# Designing a Minibinder Against a Putative Nucleic Acid-Binding Protein from Coriobacteriia

The target is a putative nucleic acid-binding protein from Coriobacteriia; the sequence used may be one domain of it.

Target sequence: MVVMDCSAVIEMCRNTQKGRALRQLLLEGEQVMAPDLLKIELRNVVWKYRRAGHLSEKEASLWIQTALGVVDSFVPSDVNIDEAYAEAVLREHPVYDMLYATLARRHACCLFTLDKRLVTVCQEMGVNCIEEVAL

Starting minibinder sequence: GFEADFAELERRKERAEGNLFELQALENYDKEIREALRRGDYDEARRLFAEAREISDGFERADEALARN

A model of the two together, with the target as the first chain:
């Protein structure tokens, strides 16, 4: 089981070396979990891409559908939001990232992210956190 | 009748191999097209082939744009 943040899910869907490596991991039966916050973050990313002229309305809709389909299980934020907030205060790191990190910790699984700062904080928390550079 | 159109769709899927956004969209169109053909709705099948090509081209442009960033 792996927790993925929005950046990792998007990368997995792209024709890149990192994306191909991630898809290969999932072909080996690894399940993907994420906080339901990812549904919001993904739409914000797609909204920005539309404003920049990179995606049409129909393309954006299909993009969202495909990326959400990568995740096997979405966890309601209420499950771990208080823990995430406590960690965010303690480590001076945004609560959004701590939702992902604490979810991974609760399930004793890796967090995959492209954010190097989040990788560093995960190490302090005892969470195995993989950035694309290691793949 | 639609052999050339399906051949073009397959070429685009092969090109999209590592682009899951494009590949998934083309697989969905393939399915919808085959369902339209089973119903005998040939106008709908032609429309769907055209739409699939437009979406495929759009995703290729989007992927190139993201690669430059």
């Amino acid at each position: 089981m792996v927790v993925m943040d929005c950046s990792a899910v998007i990368e997995m869907c792209r024709n890149t070396q990192k994306g191909r490596a991630l898809r290969q991991l999932l072909l080996e039966g690894e399940q993907v979990m994420a906080p339901d916050l990812l549904k919001i973050e993904l739409r914000n990313v797609v909204w920005k891409y539309r404003r920049a002229g990179h995606l049409s309305e129909k393309e954006a809709s299909l993009w969202i559908q495909t990326a959400l389909g990568v995740v096997d299980s979405f966890v309601p934020s209420d499950v771990n939001i208080d823990e995430a907030y406590a960690e965010a205060v303690l480590r001076e790191h945004p609560v959004y990232d701590m939702l992902y990190a604490t979810l991974a910790r609760r399930h004793a699984c890796c967090l995959f992210t492209l954010d190097k700062r989040l990788v560093t904080v995960c190490q302090e928390m005892g969470v195995n956190c993989i950035e694309e550079v290691a793949l | 009748g639609f052999e050339a159109d399906f051949a073009e769709l397959e070429r685009r899927k092969e090109r999209a191999e590592g682009n899951l956004f494009e590949l998934q969209a083309l697989e969905n169109y393939d399915k919808e097209i085959r369902e339209a053909l089973r119903r005998g709705d040939y106008d709908e099948a032609r429309r769907l082939f055209a739409e699939a090509r437009e979406i495929s081209d759009g995703f290729e442009r989007a992927d190139e744009a993201l690669a430059r960033n």

Every structure and every verdict on binding below was computed, not measured in an experiment.

## 1. F59L

The first design replaced Phe59, on helix 3 of the binder, with leucine. Once F59L was introduced, the predicted interaction between this binder and the target strengthened, and the design replaced the starting sequence as the running best.

Phe59 had rested against Glu59, Leu62 and Trp63 of the target. Leu59 kept only the contact with target Glu59. Elsewhere, binder Ala25 came up against target Leu62, and binder Tyr29 formed a hydrogen bond to target Lys58. There were losses too: binder Phe21 no longer met target Ala67, and binder Glu51 lost its side-chain packing against Lys58. A smaller side chain at position 59 may have let its neighbors settle better, but the contacts alone do not prove it.

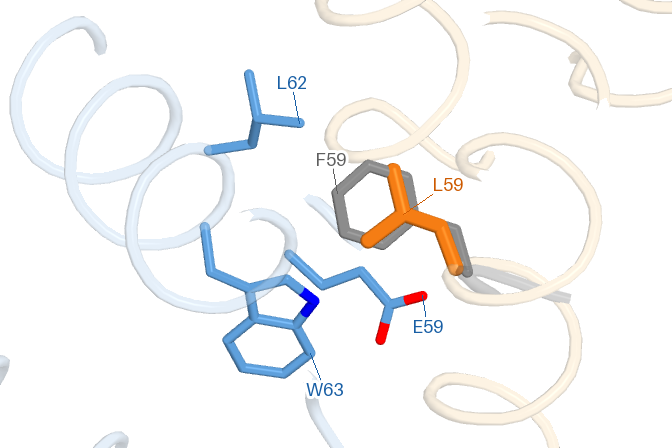
Close-up of F59L, with the old side chain in gray, the new one in orange and target residues Glu59, Leu62 and Trp63 in blue. Each close-up shows one of several predicted models, with close polar atoms joined by dashes; the text goes by what most predictions agree on, which may be fewer bonds.

## 2. Q24F/R68Q

The next design carried two mutations: Q24F on helix 2 of the binder and R68Q near the end of helix 3. The Q24F/R68Q variant was predicted to engage the target more strongly than the running best did, and both mutations were carried forward.

Gln24 had made only a light touch on target Thr66, whereas Phe24 lay firmly against it. A plausible reason is that the large, nonpolar ring offers more surface to this part of the target than a polar amide does. Residue 68 had no lasting contact with the target as either arginine or glutamine, so its share in the result is unclear. Binder Leu20 also gained a contact with target Arg23, while the hydrogen bond from binder Tyr29 to target Lys58 disappeared.

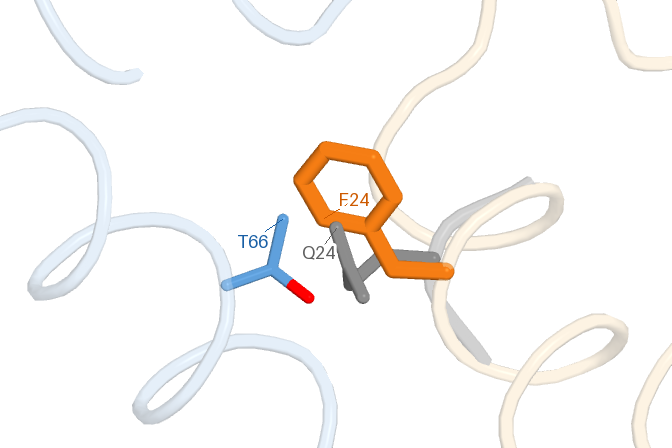
Close-up of Q24F beside target residue Thr66.

## 3. F24M/Y29I

This design changed two aromatic residues on helix 2 of the binder, with F24M and Y29I. Together, F24M/Y29I was expected to weaken binding severely, and the running best was kept.

Phe24 had been set against target Thr66, and Tyr29 had brushed target Lys58. With both mutations in place, the model could not settle on a reliable placement for the binder, so no replacement contacts can be read. Both changes removed an aromatic ring, which may have cost contact surface, but the pair does not show which loss mattered more.

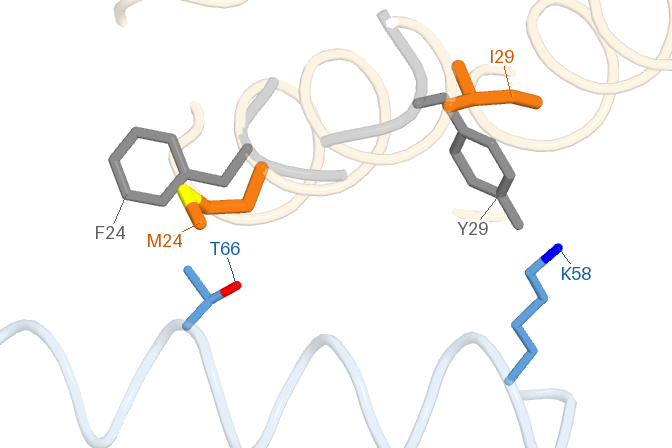
Close-up of F24M and Y29I, with target residues Lys58 and Thr66.

## 4. L20F/L66G

Here the mutations were L20F, at the start of helix 2 of the binder, and L66G, late in helix 3. Once L20F/L66G was introduced, the predicted interaction between this binder and the target weakened greatly. The design was set aside.

In the running best, Leu20 touched target Cys13 and Arg23 and shared a backbone-to-backbone hydrogen bond with Cys13. Leu66 sat against target Arg14, Tyr49 and Trp63. The altered binder had no dependable predicted position on the target. Glycine has no side chain with which to replace leucine's nonpolar contacts, a likely part of the problem, though the effect of the bulkier Phe20 cannot be separated from it.

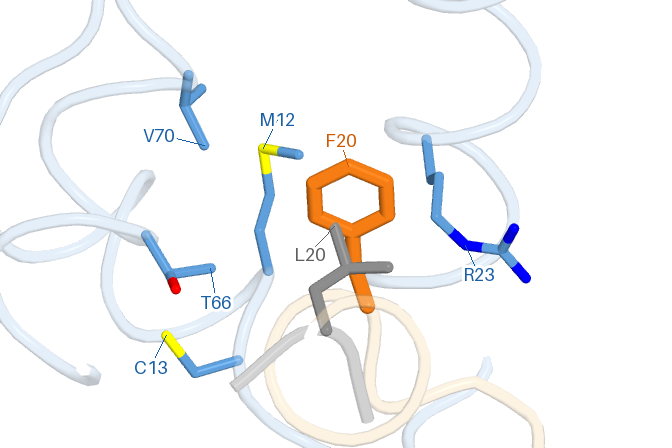
Close-up of L20F, with target residues Met12, Cys13, Arg23, Thr66 and Val70.

## 5. F21L/F24M

Two neighboring phenylalanines on helix 2 of the binder were exchanged in this design, through F21L and F24M. The F21L/F24M variant was predicted to engage the target far less strongly than the running best did, so neither mutation was retained.

Phe21 had reached target Ile10, Cys13, Trp63 and Thr66, and Phe24 had covered Thr66 as well. The new side chains are still nonpolar, yet the modelled complex lost its defined arrangement. This suggests that greasy character alone may not be enough here and that the aromatic rings contribute, although the two positions were not tested separately.

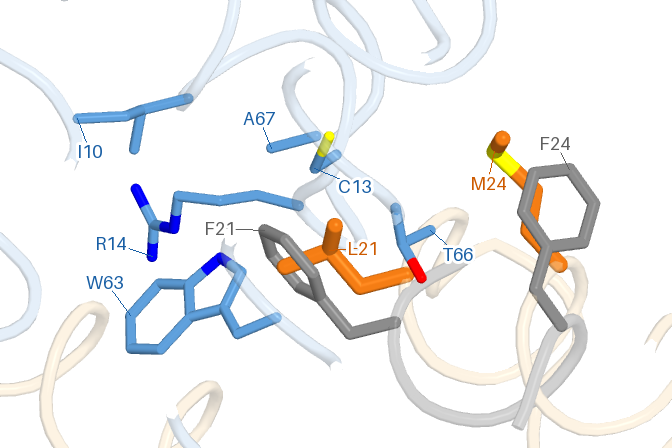
Close-up of F21L and F24M, with target residues Ile10, Cys13, Arg14, Trp63, Thr66 and Ala67.

## 6. L66H

A single mutation was made in this design: L66H, on helix 3 of the binder. L66H was expected to weaken binding by a wide margin, and Leu66 remained in the running best.

This time the new contacts could be read. Leu66 had rested against target Arg14, Tyr49 and Trp63. His66 kept all of these, added target Ile10, and formed a hydrogen bond to Tyr49. More contacts therefore did not mean a better design. Histidine is more polar than leucine, and burying it against these residues may cost more than the added hydrogen bond returns.

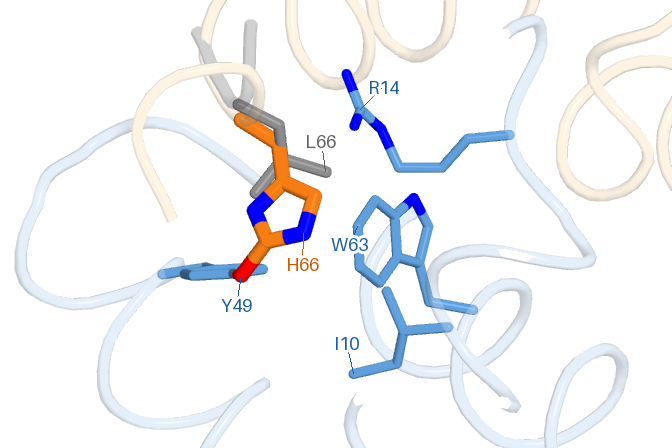
Close-up of L66H, with target residues Ile10, Arg14, Tyr49 and Trp63.

## 7. G18D/F21I

This design combined G18D, in the loop before helix 2 of the binder, with F21I on that helix. Once G18D/F21I was introduced, the predicted interaction between this binder and the target weakened sharply, and the running best did not change.

Gly18 had used its backbone to hydrogen-bond with the backbone of target Asn15 and with target Arg23. Phe21 had filled the region around target Ile10, Cys13, Trp63 and Thr66. No trustworthy arrangement of the mutant complex emerged. Isoleucine lacks the ring of phenylalanine, and aspartate puts a charged side chain where glycine had none; either could have done the harm.

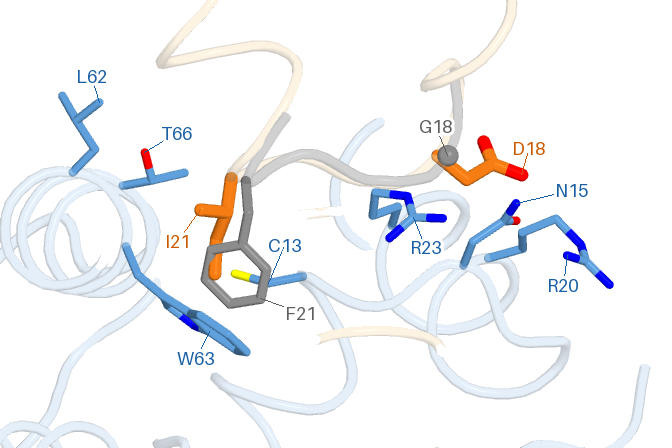
Close-up of G18D and F21I, with target residues Cys13, Asn15, Arg20, Arg23, Leu62, Trp63 and Thr66.

## 8. E51D/I55L

Two modest substitutions on helix 3 of the binder made up this design: E51D and I55L. The E51D/I55L variant was predicted to engage the target much less strongly than the running best did, and it was not carried forward.

Glu51 had formed a salt bridge with target Lys58, while Ile55 had contacted Lys58 and Leu62. After the change, the binder's placement became uncertain. Aspartate keeps the negative charge but is shorter, so it may reach Lys58 less well. The contribution of I55L, a swap between nonpolar residues of equal size, remains unknown.

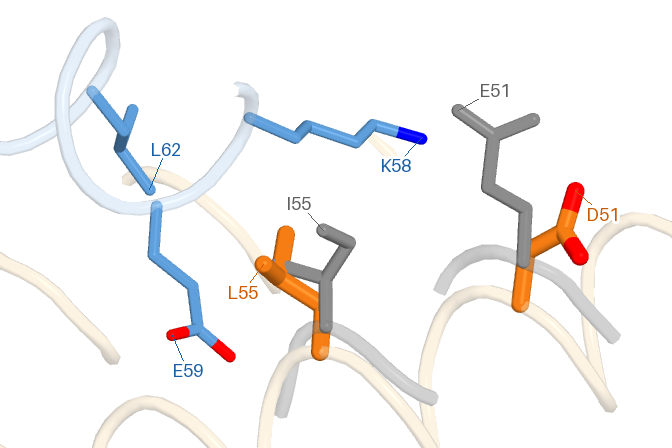
Close-up of E51D and I55L, with target residues Lys58, Glu59 and Leu62.

## 9. N19T/L20F

This design placed N19T, in the binder loop, beside L20F at the start of helix 2. N19T/L20F was expected to weaken binding drastically, leaving the running best in place.

Asn19 had only grazed target Cys13 and Asn15. Leu20 had the more substantial role, touching target Cys13 and Arg23 and sharing the backbone hydrogen bond with Cys13. The model gave no clear picture of how the mutant would sit. Phenylalanine is larger than leucine and may not fit the same space, but the accompanying threonine prevents a firm assignment.

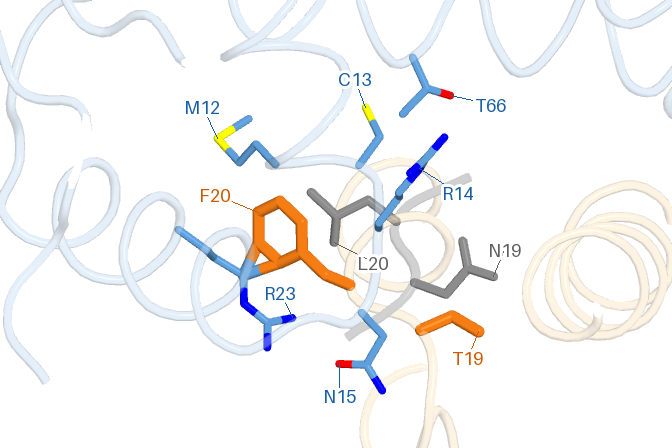
Close-up of N19T and L20F, with target residues Met12, Cys13, Arg14, Asn15, Arg23 and Thr66.

## 10. L59H/L66Q

Two leucines on helix 3 of the binder became polar in this design, through L59H and L66Q. Once L59H/L66Q was introduced, the predicted interaction between this binder and the target weakened greatly, and both leucines were kept.

Leu59 had been in contact with target Glu59, and Leu66 with target Arg14, Tyr49 and Trp63. The mutant's own contacts could not be established with confidence. Replacing nonpolar side chains with polar ones probably suited this surface poorly, in line with the earlier histidine at position 66, but the share due to L59H is not isolated.

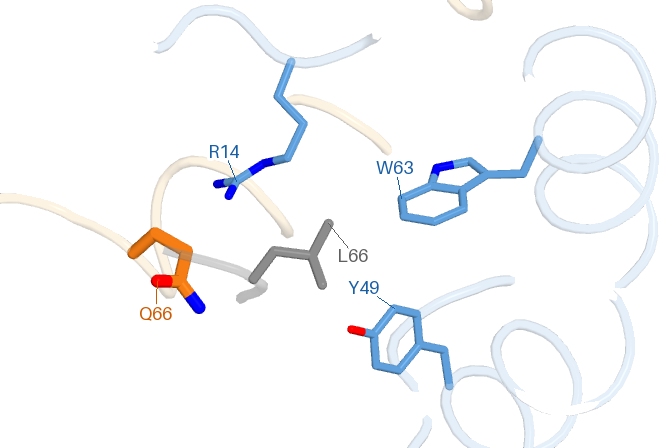
Close-up of L66Q, laid onto the earlier design's pose, with target residues Arg14, Tyr49 and Trp63.

## 11. G18A/E51L

This design joined G18A, in the binder loop, with E51L on helix 3. The G18A/E51L variant was predicted to engage the target far less strongly than the running best did, and it was dropped.

Gly18 had supplied backbone hydrogen bonds to target Asn15 and Arg23, and Glu51 had paired with target Lys58 in a salt bridge. The computed complex no longer held together in a definite form. Leucine has no charge with which to answer Lys58, a reasonable partial explanation; whether the added methyl group of alanine also did damage cannot be told.

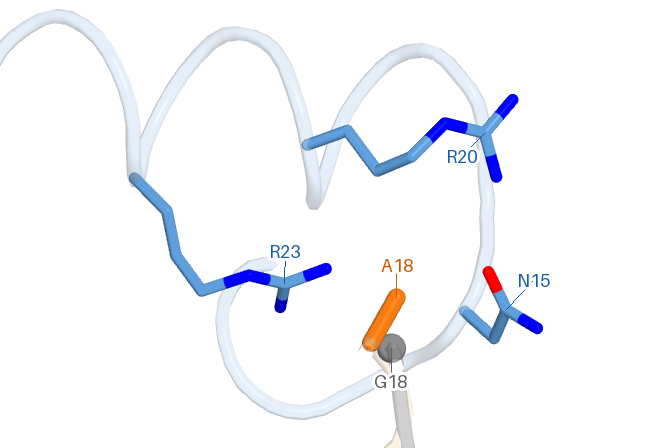
Close-up of G18A, with target residues Asn15, Arg20 and Arg23.

## 12. E22I/D30E

Both mutations in this design, E22I and D30E, lay on helix 2 of the binder. E22I/D30E was expected to improve binding, and the pair entered the running best.

Neither position had a lasting contact with the target before or after the change. The differences appeared elsewhere: binder Asn19 and Phe21 both came against target Arg14, while Gly18 lost its backbone bond with target Asn15 and Ile55 lost its contact with target Leu62. These mixed shifts do not clearly explain the gain, nor do they show which mutation was responsible.

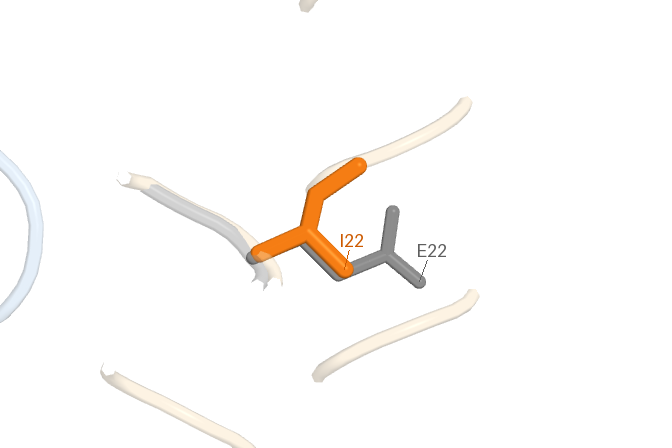
Close-up of E22I, where no target residue is close enough to be drawn.

## 13. F21S

This design made one change, F21S, on helix 2 of the binder. Once F21S was introduced, the predicted interaction between this binder and the target weakened severely, and Phe21 was retained.

Phe21 had been surrounded by target Ile10, Cys13, Arg14, Trp63 and Thr66. With serine there, the model offered no reliable position for the binder. Because this mutation stood alone, the loss can be assigned to it. Serine is small and polar, so it probably cannot replace the broad nonpolar surface of the ring.

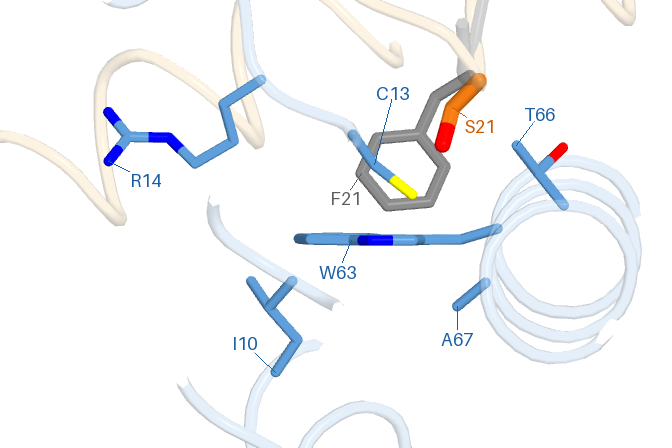
Close-up of F21S, with target residues Ile10, Cys13, Arg14, Trp63, Thr66 and Ala67.

## 14. N19H/L20I

The mutations here were N19H, in the binder loop, and L20I, at the start of helix 2. The N19H/L20I variant was predicted to engage the target far less strongly than the running best did, and it was rejected.

Asn19 had been lying against target Arg14. Leu20 had contacted target Cys13 and Arg23, besides its backbone bond with Cys13. The mutant produced no settled interface to compare. Isoleucine is as nonpolar as leucine but branches differently, so shape may matter at position 20; the simultaneous histidine leaves that open.

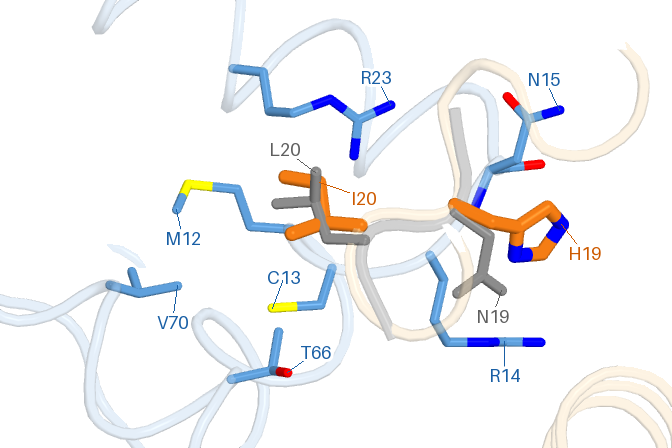
Close-up of N19H and L20I, with target residues Met12, Cys13, Arg14, Asn15, Arg23, Thr66 and Val70.

## 15. L20V/F21M

Adjacent residues on helix 2 of the binder were altered in this design, by L20V and F21M. L20V/F21M was expected to weaken binding profoundly, and the running best stood.

Leu20 had served target Cys13 and Arg23, and Phe21 had covered target Ile10, Cys13, Arg14, Trp63 and Thr66. Again, the altered binder could not be placed with confidence. Valine is smaller than leucine, and methionine has no aromatic ring, so both changes may have reduced a good fit. Their effects were not separated.

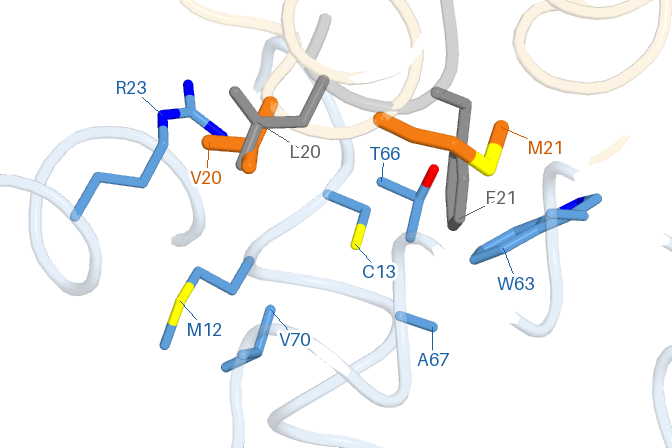
Close-up of L20V and F21M, with target residues Met12, Cys13, Arg23, Trp63, Thr66, Ala67 and Val70.

## 16. N28E

This design carried N28E alone, on helix 2 of the binder. Once N28E was introduced, the predicted interaction between this binder and the target strengthened, and Glu28 joined the running best.

Asn28 had lightly touched target Leu62 and Gln65; Glu28 had no lasting contact with the target. Binder Phe24 now met both of those residues, and binder Ile55 gained target Glu59. The benefit may therefore be indirect, with the nonpolar ring of Phe24 covering Leu62 in place of a polar side chain.

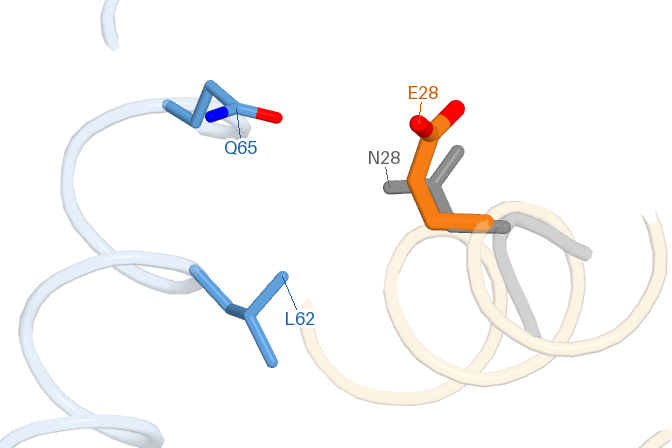
Close-up of N28E, with target residues Leu62 and Gln65.

## The overall best design

The design carrying F59L, Q24F/R68Q, E22I/D30E and N28E was the overall best, predicted to bind far more strongly than the starting sequence.

Final binder sequence: GFEADFAELERRKERAEGNLFILFALEEYEKEIREALRRGDYDEARRLFAEAREISDGLERADEALAQN

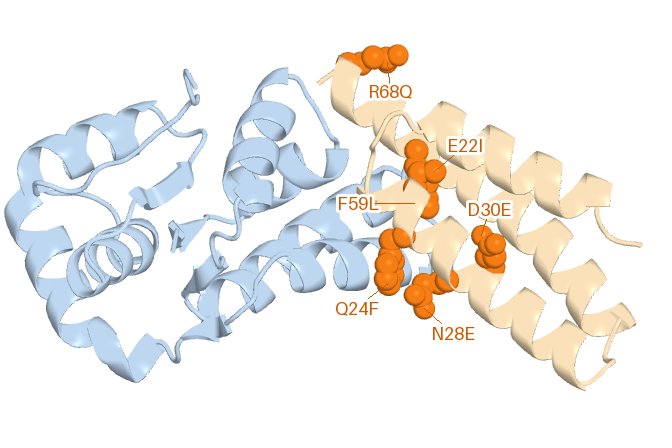
The whole final complex, with the target in pale blue, the binder in pale orange and the side chains that differ from the start shown as orange spheres.

## What this target wants from a binder

The predictions favor a nonpolar core on the binder, built mainly from Phe21, Phe24, Leu20 and Leu66. Phe21 meets target Ile10, Cys13, Arg14, Trp63, Thr66 and Ala67, and should stay aromatic: serine alone was predicted to be highly damaging, and leucine, isoleucine and methionine fared no better in combinations. Phenylalanine also looks best at position 24, against target Leu62, Gln65 and Thr66, though every test there included a second mutation.

Leucine is favored at position 66, beside target Arg14, Tyr49 and Trp63. Histidine alone failed there despite an extra hydrogen bond, so polar replacements are best avoided. Leucine is also the safest choice at position 20, near target Cys13 and Arg23; phenylalanine, isoleucine and valine all appeared in failed pairs. At position 59, leucine was predicted to be better than phenylalanine, while histidine is doubtful.

Around these positions, the predictions favor keeping Gly18, whose backbone bonds to target Arg23, and Glu51, although its salt bridge with target Lys58 is absent from the final contacts and both were tested only in pairs. Asp63 pairs with target Arg14 and is worth preserving, though it was never varied. Finally, residues that do not touch the target still deserve attention: E22I/D30E and N28E were predicted to help without lasting target contacts of their own.